# Reshaping a minibinder against an enoyl-CoA hydratase/isomerase

The target was an enoyl-CoA hydratase/isomerase from Gammaproteobacteria, possibly one domain of a larger protein. The site lay near its N-terminus, where a helix runs beside a strand and neighbouring loops.

Target sequence: MTDTIQFNVRGSVAEITLNNPAKHNSLGKTELDALAICLKAVANDAGFRVLVIKGAGDKTFCGGASLVDLRSGAITGDDFQAVTDLISSLKIPTVAALNGSVFGGGAELALSCDFRIGCAGMILRVPPATMGLCYPISGICTFVRKLGPTLSKRLLLAAEKLEDGELLSLGFLDHLVLPAEFELTVDRYADQLAANAPLSVQGMKQIVDQIMNGELDHKWAQAIADQCWNSADLQEGLAAQKDKRTPVFNGA

Starting binder, 68 residues: SRRKRKEEQLKITLSVAGVPINEEVRRAAAAAAAGDISDEVLEQIIEDNKGPKSNERFLRIALKLLNE

Co-folded model of the target and the binder:
Amino acid sequence: MTDTIQFNVRGSVAEITLNNPAKHNSLGKTELDALAICLKAVANDAGFRVLVIKGAGDKTFCGGASLVDLRSGAITGDDFQAVTDLISSLKIPTVAALNGSVFGGGAELALSCDFRIGCAGMILRVPPATMGLCYPISGICTFVRKLGPTLSKRLLLAAEKLEDGELLSLGFLDHLVLPAEFELTVDRYADQLAANAPLSVQGMKQIVDQIMNGELDHKWAQAIADQCWNSADLQEGLAAQKDKRTPVFNGA
Amino acid sequence: SRRKRKEEQLKITLSVAGVPINEEVRRAAAAAAAGDISDEVLEQIIEDNKGPKSNERFLRIALKLLNE
């Protein structure tokens, strides 16, 4: 059993590392099973406030599903979708730390996170049309919801190679930094998300996601807003502002 | 098979948790998946083989979820 998926904890920040750089951090059956186990553990531990998904090495974040395992039938597109669904359904914010380039299903994985921080020199390409393959429908939905139809057609129909600066200007990346600053930038972004009020962060994430999916339940959303209004964390936030100090939120 | 799938998932869980996957641990995972040893015996074997890098928090939650 290899350690191709690693799980680490840094306070309330959970960190998953894709660690198969010789295979461009591609995801076969073992990796998808390990990811599902990690994501379910994160979902069931109220102590986590942020998830970071990282890639090992300096070349590639994720090359997508293992072609060997797809050809052999060890995995299917449904197996890959189960993992991206687990990521997108997390109540805590998720950060894709894009240490390098993103290919195929790796782009879908990154888009399943709430935030994407890129490292200078990275590229994105989604080339199924160059092989005669229709990308899985659920993934196409994710591309269109996150990027809109125009950019999705550039990626899926034309198989365009998009470079780091363009990825930032088009809104795929939230931040783009030099390699020397990458780890610190990711850690600081995750730490700020973890320091924000959990009821507020997690509540608004769920509301944003329901709106994006056309599924907003207004009574449910108002109950979340009311919970935050009546929270001890709001009182801490107001007191900290008055006292000109950093608030400490307990998630209540 | 269900037994083989449970054995595989248990080994993955232990590996992610940072428990060294030596021969004793491998046999324990297979035996636990087969129902040949109790949860208490499995837990003792894991405890005997944990190191300082083992993730206790993850291990506890992930093993609980696997048994559901």

All structures and outcomes here were computed, and none was measured. Each variant was built from, and compared with, the best design so far, called the reference.

## 1. Binder Arg57 and Phe58

The first variant had lysine in place of Arg57 and leucine in place of Phe58, both in helix 4. Arg57 had formed a salt bridge with the target's Asp45 and lain against its Phe48, while Phe58 had nestled among its Phe7, Ile37, Cys38 and Ala41.

The modelled interface deteriorated sharply, leaving no reliable placement for the binder. Lysine keeps the charge but lacks arginine's flat guanidinium group, and leucine fills less space than phenylalanine. Either difference could have mattered.

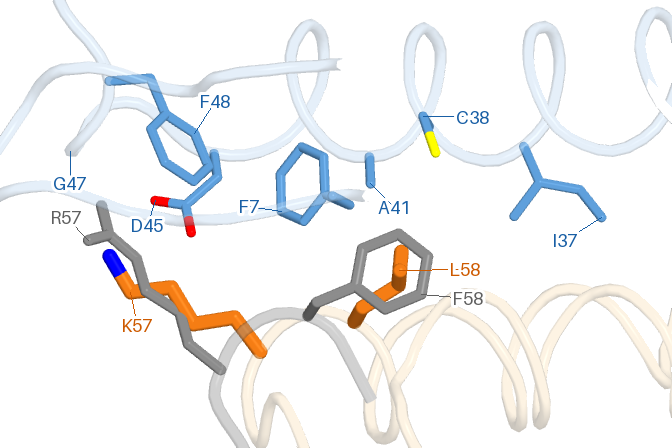
Lysine for Arg57 and leucine for Phe58 near the target's Phe7, Ile37, Asp45 and Phe48, with old side chains gray, new ones orange and target residues blue. Dashes in these pictures mark polar contacts in a single prediction; a bond that most other predictions lack is treated as absent in the text.

## 2. Binder Lys11 and Arg57

Glycine went in place of Lys11, a helix 1 residue without steady target contact, and methionine in place of Arg57, the partner of the target's Asp45 and Phe48.

The predicted effect was strongly negative, and the binder's position became uncertain. Methionine cannot form a salt bridge, though glycine may also have loosened the helix.

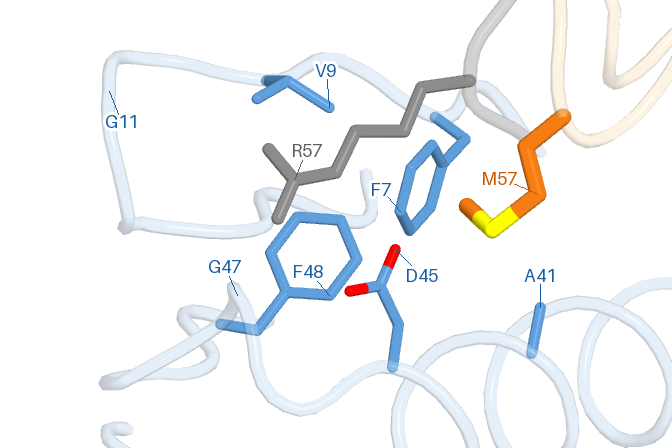
Methionine in place of Arg57, near the target's Asp45 and Phe48.

## 3. Binder Ile61 and Leu65

This variant put threonine in place of Ile61 and alanine in place of Leu65. From helix 4, Ile61 had touched the target's Ala41, and Leu65 its Lys40 and Asn44.

The modelled interface deteriorated greatly, and no dependable arrangement emerged. Shrinking both side chains may have removed too much nonpolar surface.

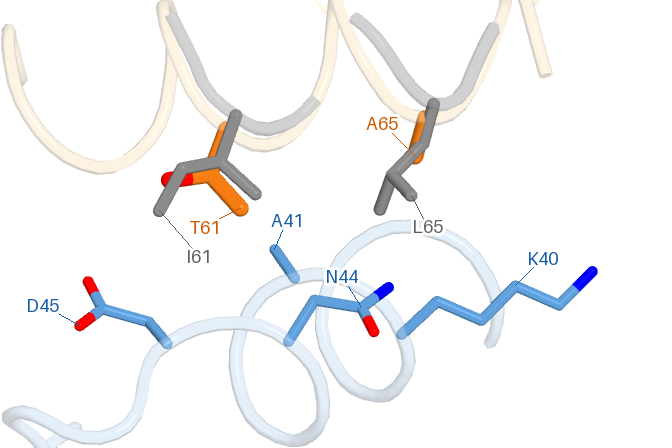
Threonine for Ile61 and alanine for Leu65, beside the target's Lys40, Ala41 and Asn44.

## 4. Binder Ser15 and Arg57

Histidine in place of Ser15, which had grazed the target's Met1 and Thr2 from helix 1, accompanied lysine in place of Arg57, which had met its Asp45 and Phe48.

The predicted effect was again strongly negative, with no convincing docking. Every variant lacking Arg57 had fared badly, suggesting that arginine mattered, although each carried another swap too.

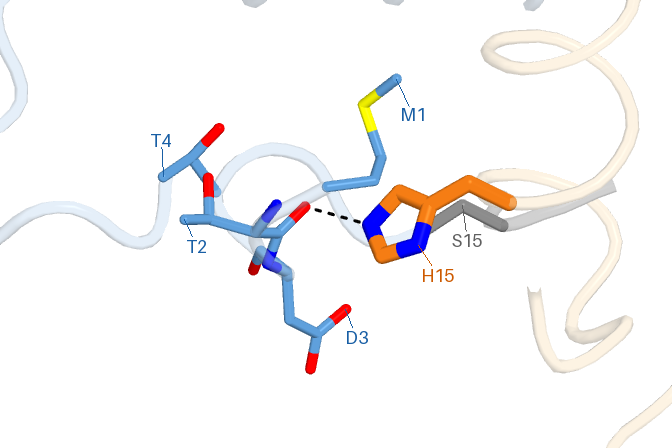
Histidine in place of Ser15, near the target's Met1 and Thr2.

## 5. Binder Ile21 and Ile61

Here leucine stood in place of Ile21, a loop residue with no steady target contact, and threonine in place of Ile61, which had rested on the target's Ala41.

The modelled interface improved greatly, and this variant became the reference. Leu21 reached the target's Met1, while Thr61 touched its Asn44 as well as Ala41. Threonine's methyl and hydroxyl groups may suit this partly polar spot, but neither swap could be credited alone. In hindsight, Ala65 looked the likelier problem in variant 3.

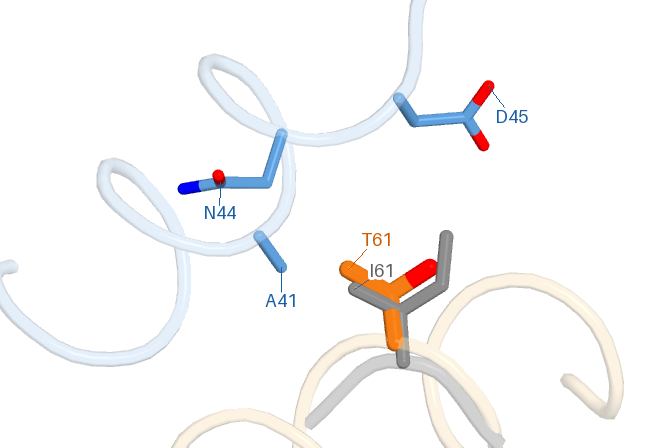
Threonine in place of Ile61, beside the target's Ala41, Asn44 and Asp45.

## 6. Binder Asn22

The only swap was threonine in place of Asn22, a loop residue lacking steady contact with the target.

The predicted effect was neutral, so the reference stayed. Thr22 found no partner either, and a new contact between the binder's Ile12 and the target's Asp33 brought no evident benefit.

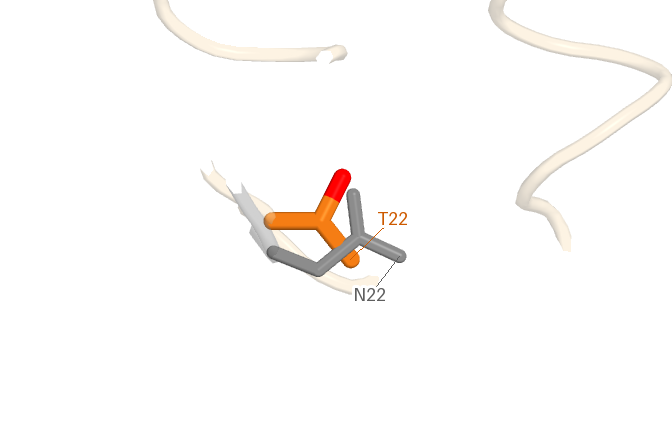
Threonine in place of Asn22, with no target residue close enough to draw.

## 7. Binder Phe58 and Ala62

Helix 4 received leucine in place of Phe58 and phenylalanine in place of Ala62. Phe58 had sat among the target's Phe7, Ile37, Cys38 and Ala41, and Ala62 had just brushed its Ile37 and Ala41.

The modelled interface deteriorated severely, and the binder could not be placed with confidence. Moving the ring one turn along the helix may have left a gap at 58, crowded 62, or both.

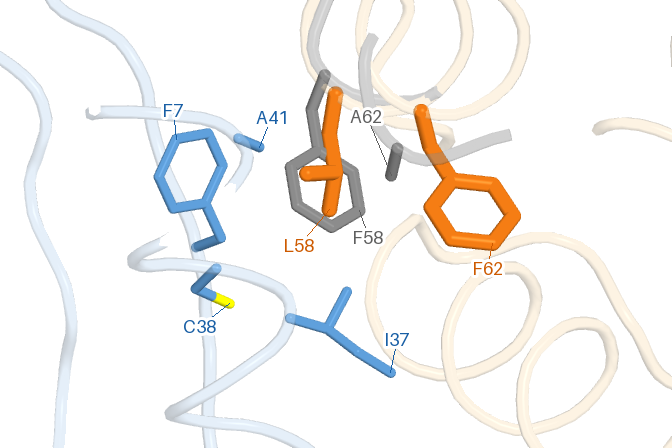
Leucine for Phe58 and phenylalanine for Ala62, against the target's Phe7, Ile37, Cys38 and Ala41.

## 8. Binder Ile12 and Leu65

This variant carried arginine in place of Ile12 and glutamine in place of Leu65. From helix 1, Ile12 had contacted the target's Met1, Ala34 and Ile37, while Leu65 had leaned on its Lys40 and Asn44.

A large negative effect was predicted, with no trustworthy pose. Both swaps put polar groups where hydrocarbon had met the target, probably making those surfaces costlier to bury.

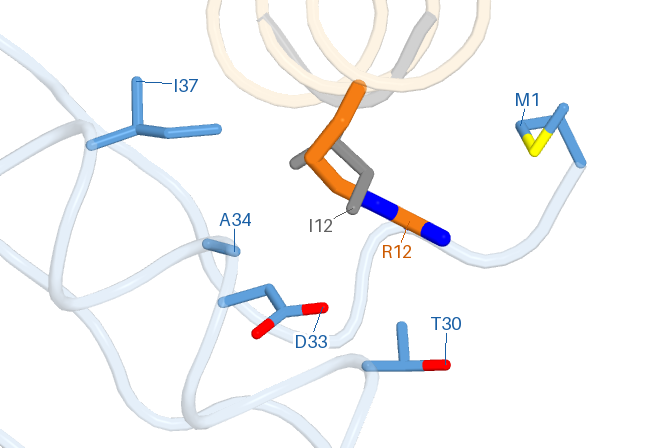
Arginine in place of Ile12, near the target's Met1, Ala34 and Ile37.

## 9. Binder Lys11 and Ser54

Leucine in place of Lys11, which by now skimmed the target's Met1, was paired with threonine in place of Ser54, a loop residue without steady target contact.

The modelled interface was essentially unchanged, and neither swap was kept. Leu11 likewise only skimmed Met1, Thr54 gained no partner, and the binder's Ile12 again reached the target's Asp33. Lys11's charge appeared dispensable.

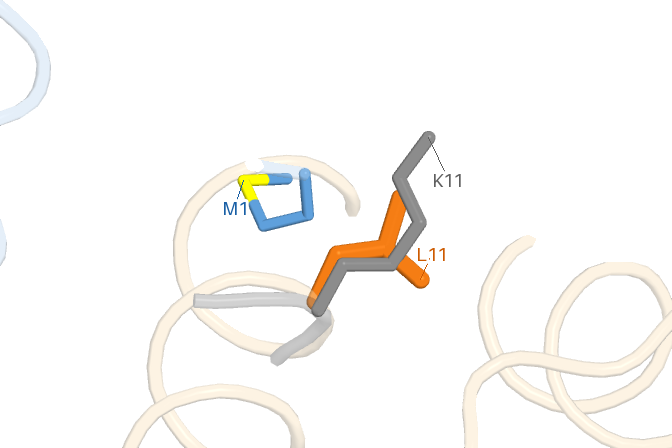
Leucine in place of Lys11, next to the target's Met1.

## 10. Binder Leu14

Isoleucine was tried in place of Leu14, which sat in helix 1 without steadily touching the target.

The predicted effect was negative. Ile14 made no steady contact either, so the contacts offered no explanation. Isoleucine branches close to the backbone and may have suited the helix less well.

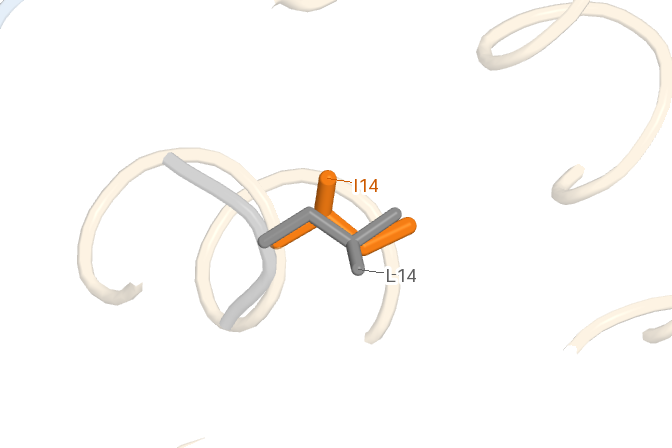
Isoleucine in place of Leu14, with no target residue within drawing range.

## 11. Binder Val16 and Asn55

Alanine went in place of both Val16 and Asn55. Val16, in helix 1, had pressed against the target's Phe7 and Cys38, and Asn55, in a loop, had lightly touched its Phe7, Asn8 and Val9.

The modelled interface deteriorated steeply, and the docking became unreliable. Losing valine's nonpolar bulk was a plausible cause, though Asn55 may also have supported its loop.

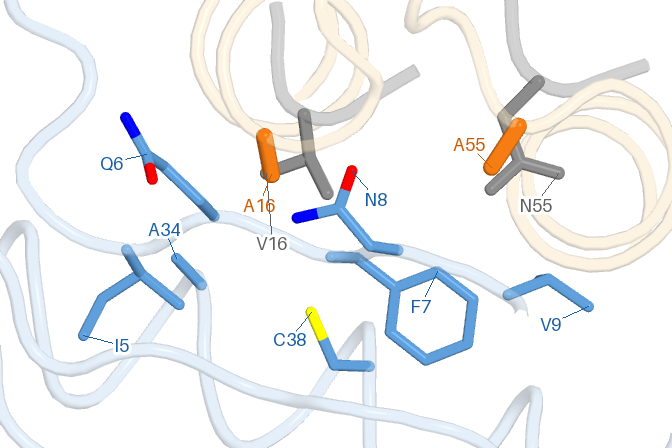
Alanine for Val16 and for Asn55, near the target's Phe7, Asn8, Val9 and Cys38.

## 12. Binder Glu8 and Ala62

The swaps were phenylalanine in place of Glu8 and tryptophan in place of Ala62. Glu8 had grazed the target's Met1 from helix 1, and Ala62 its Ile37 and Ala41.

The predicted effect was heavily negative, leaving the binder without a well-defined position. Together with variant 7, this suggested little room for a ring at 62, although neither variant isolated that swap.

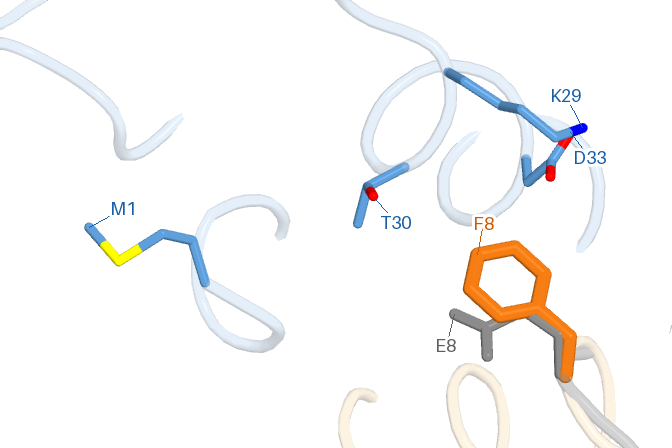
Phenylalanine in place of Glu8, near the target's Met1, Lys29, Thr30 and Asp33.

## 13. Binder Ala17 and Ser54

Glycine in place of Ala17, in helix 1, came with threonine in place of Ser54, in a loop. Neither original residue had steady target contact.

The modelled interface improved, making this the new reference. Neither new residue engaged the target. The binder's Ile12 gained a contact with the target's Asp33, but it had done so in the neutral variants too, so contacts did not explain the gain. Since Thr54 was also in neutral variant 9, Gly17 or the pairing may have helped through backbone shape.

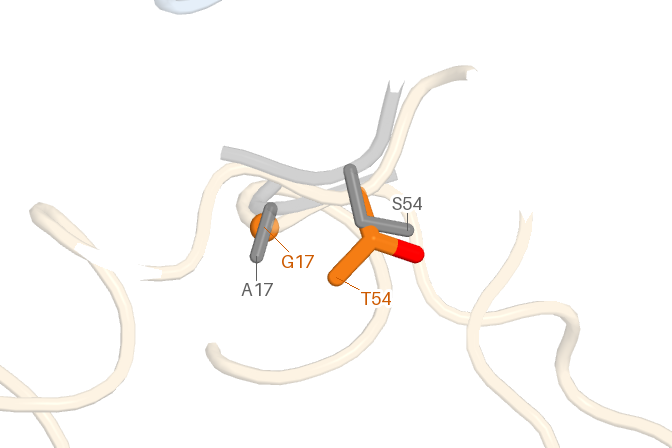
Glycine for Ala17 and threonine for Ser54, with no target residue near enough to show.

## 14. Binder Thr61 and Leu65

This variant had methionine in place of Thr61 and arginine in place of Leu65. Thr61 had touched the target's Ala41 and Asn44, and Leu65 its Lys40 and Asn44.

The modelled interface deteriorated greatly. Met61 kept the target's Ala41 but traded Asn44 for Asp45, while Arg65 kept Asn44 and lost Lys40. Arginine may have been repelled by that lysine, or methionine may have been too long. Ala65, Gln65 and Arg65 all gave up leucine's branched nonpolar tip, though always alongside another swap.

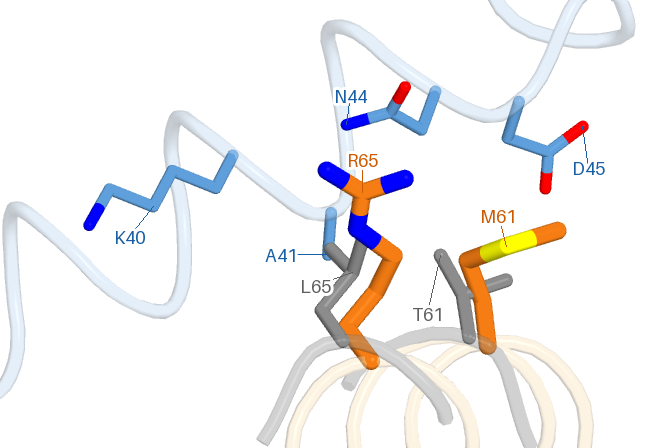
Methionine for Thr61 and arginine for Leu65, beside the target's Lys40, Ala41, Asn44 and Asp45.

## 15. Binder Gln9

Leucine was introduced in place of Gln9, which had hydrogen-bonded to the target's Asp33 from helix 1.

The predicted effect was positive, and the variant took over as the reference. Leu9 lay against Asp33, the binder's Ile12 reached the target's Thr30, and the binder's Thr13 met the target's Ile37. Closer packing apparently outweighed both the lost hydrogen bond and the approach of the binder's Glu8 to the similarly charged Asp33. An exposed hydrogen bond is often worth little because water can replace it.

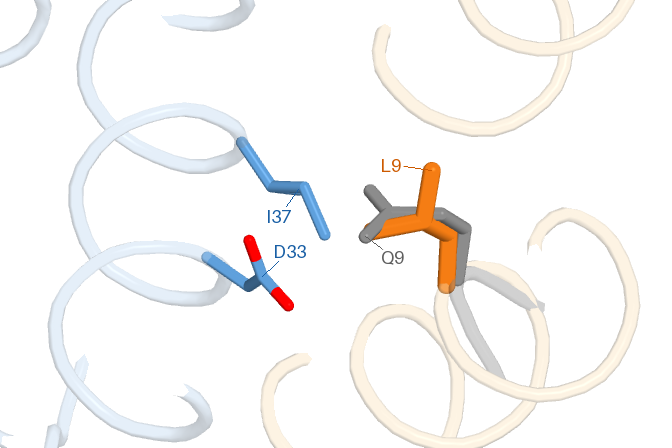
Leucine in place of Gln9, by the target's Asp33 and Ile37.

## 16. Binder Arg5 and Lys11

Helix 1 received isoleucine in place of Arg5 and serine in place of Lys11. Arg5 had formed a salt bridge with the target's Asp33 while lying near its positively charged Lys29. Lys11 had no steady contact.

A strongly negative effect was predicted. Neither new residue engaged the target, the binder's Ile12 lost the target's Thr30, and its Glu8 was no longer close to the target's Asp33. Because position 11 had tolerated leucine, the lost salt bridge seemed the likelier cause, although serine may have weakened the helix.

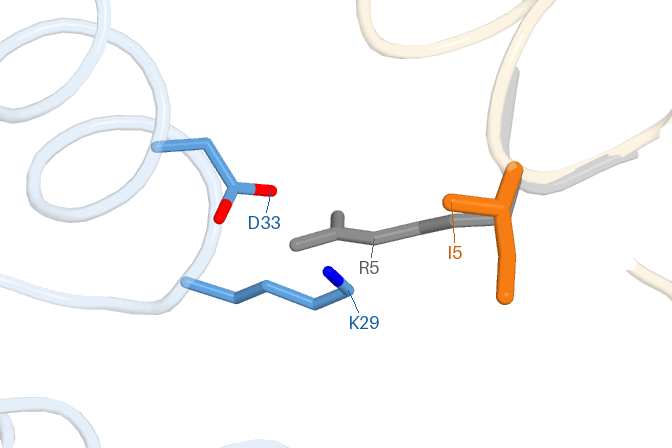
Isoleucine in place of Arg5, near the target's Lys29 and Asp33.

## What the predictions favor

The best design was variant 15, which carried Leu9, Gly17, Leu21, Thr54 and Thr61. Its modelled interface was confidently placed and greatly improved over the start.

Final binder: SRRKRKEELLKITLSVGGVPLNEEVRRAAAAAAAGDISDEVLEQIIEDNKGPKTNERFLRTALKLLNE

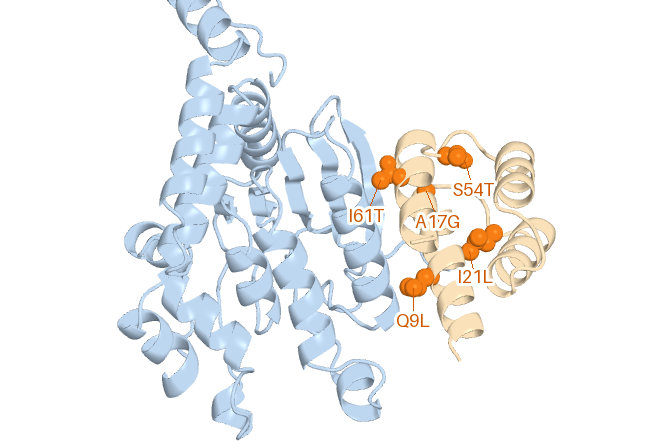
The final complex, with the target pale blue, the binder pale orange and side chains that differ from the start as orange spheres.

The predictions favored a nonpolar centre, with the binder's Phe58 among the target's Phe7, Ile37, Cys38 and Ala41, and its Ile12 over the target's Ala34 and Ile37. Arginines flanked this centre, with the binder's Arg5 paired to the target's Asp33 and its Arg57 to the target's Asp45. At the edges, the models preferred leucine at binder position 9 against the target's Asp33, a compact threonine at 61 by its Ala41 and Asn44, and leucine at 65 along its Lys40. Keeping the binder's Val16 and Leu14 also looked prudent, although neither was among the final contacts.

Most warnings came from paired swaps and so remained tentative. On the binder, the predictions argued against replacing either arginine, shrinking Phe58 or Val16, putting a ring at 62, or making positions 12 and 65 polar.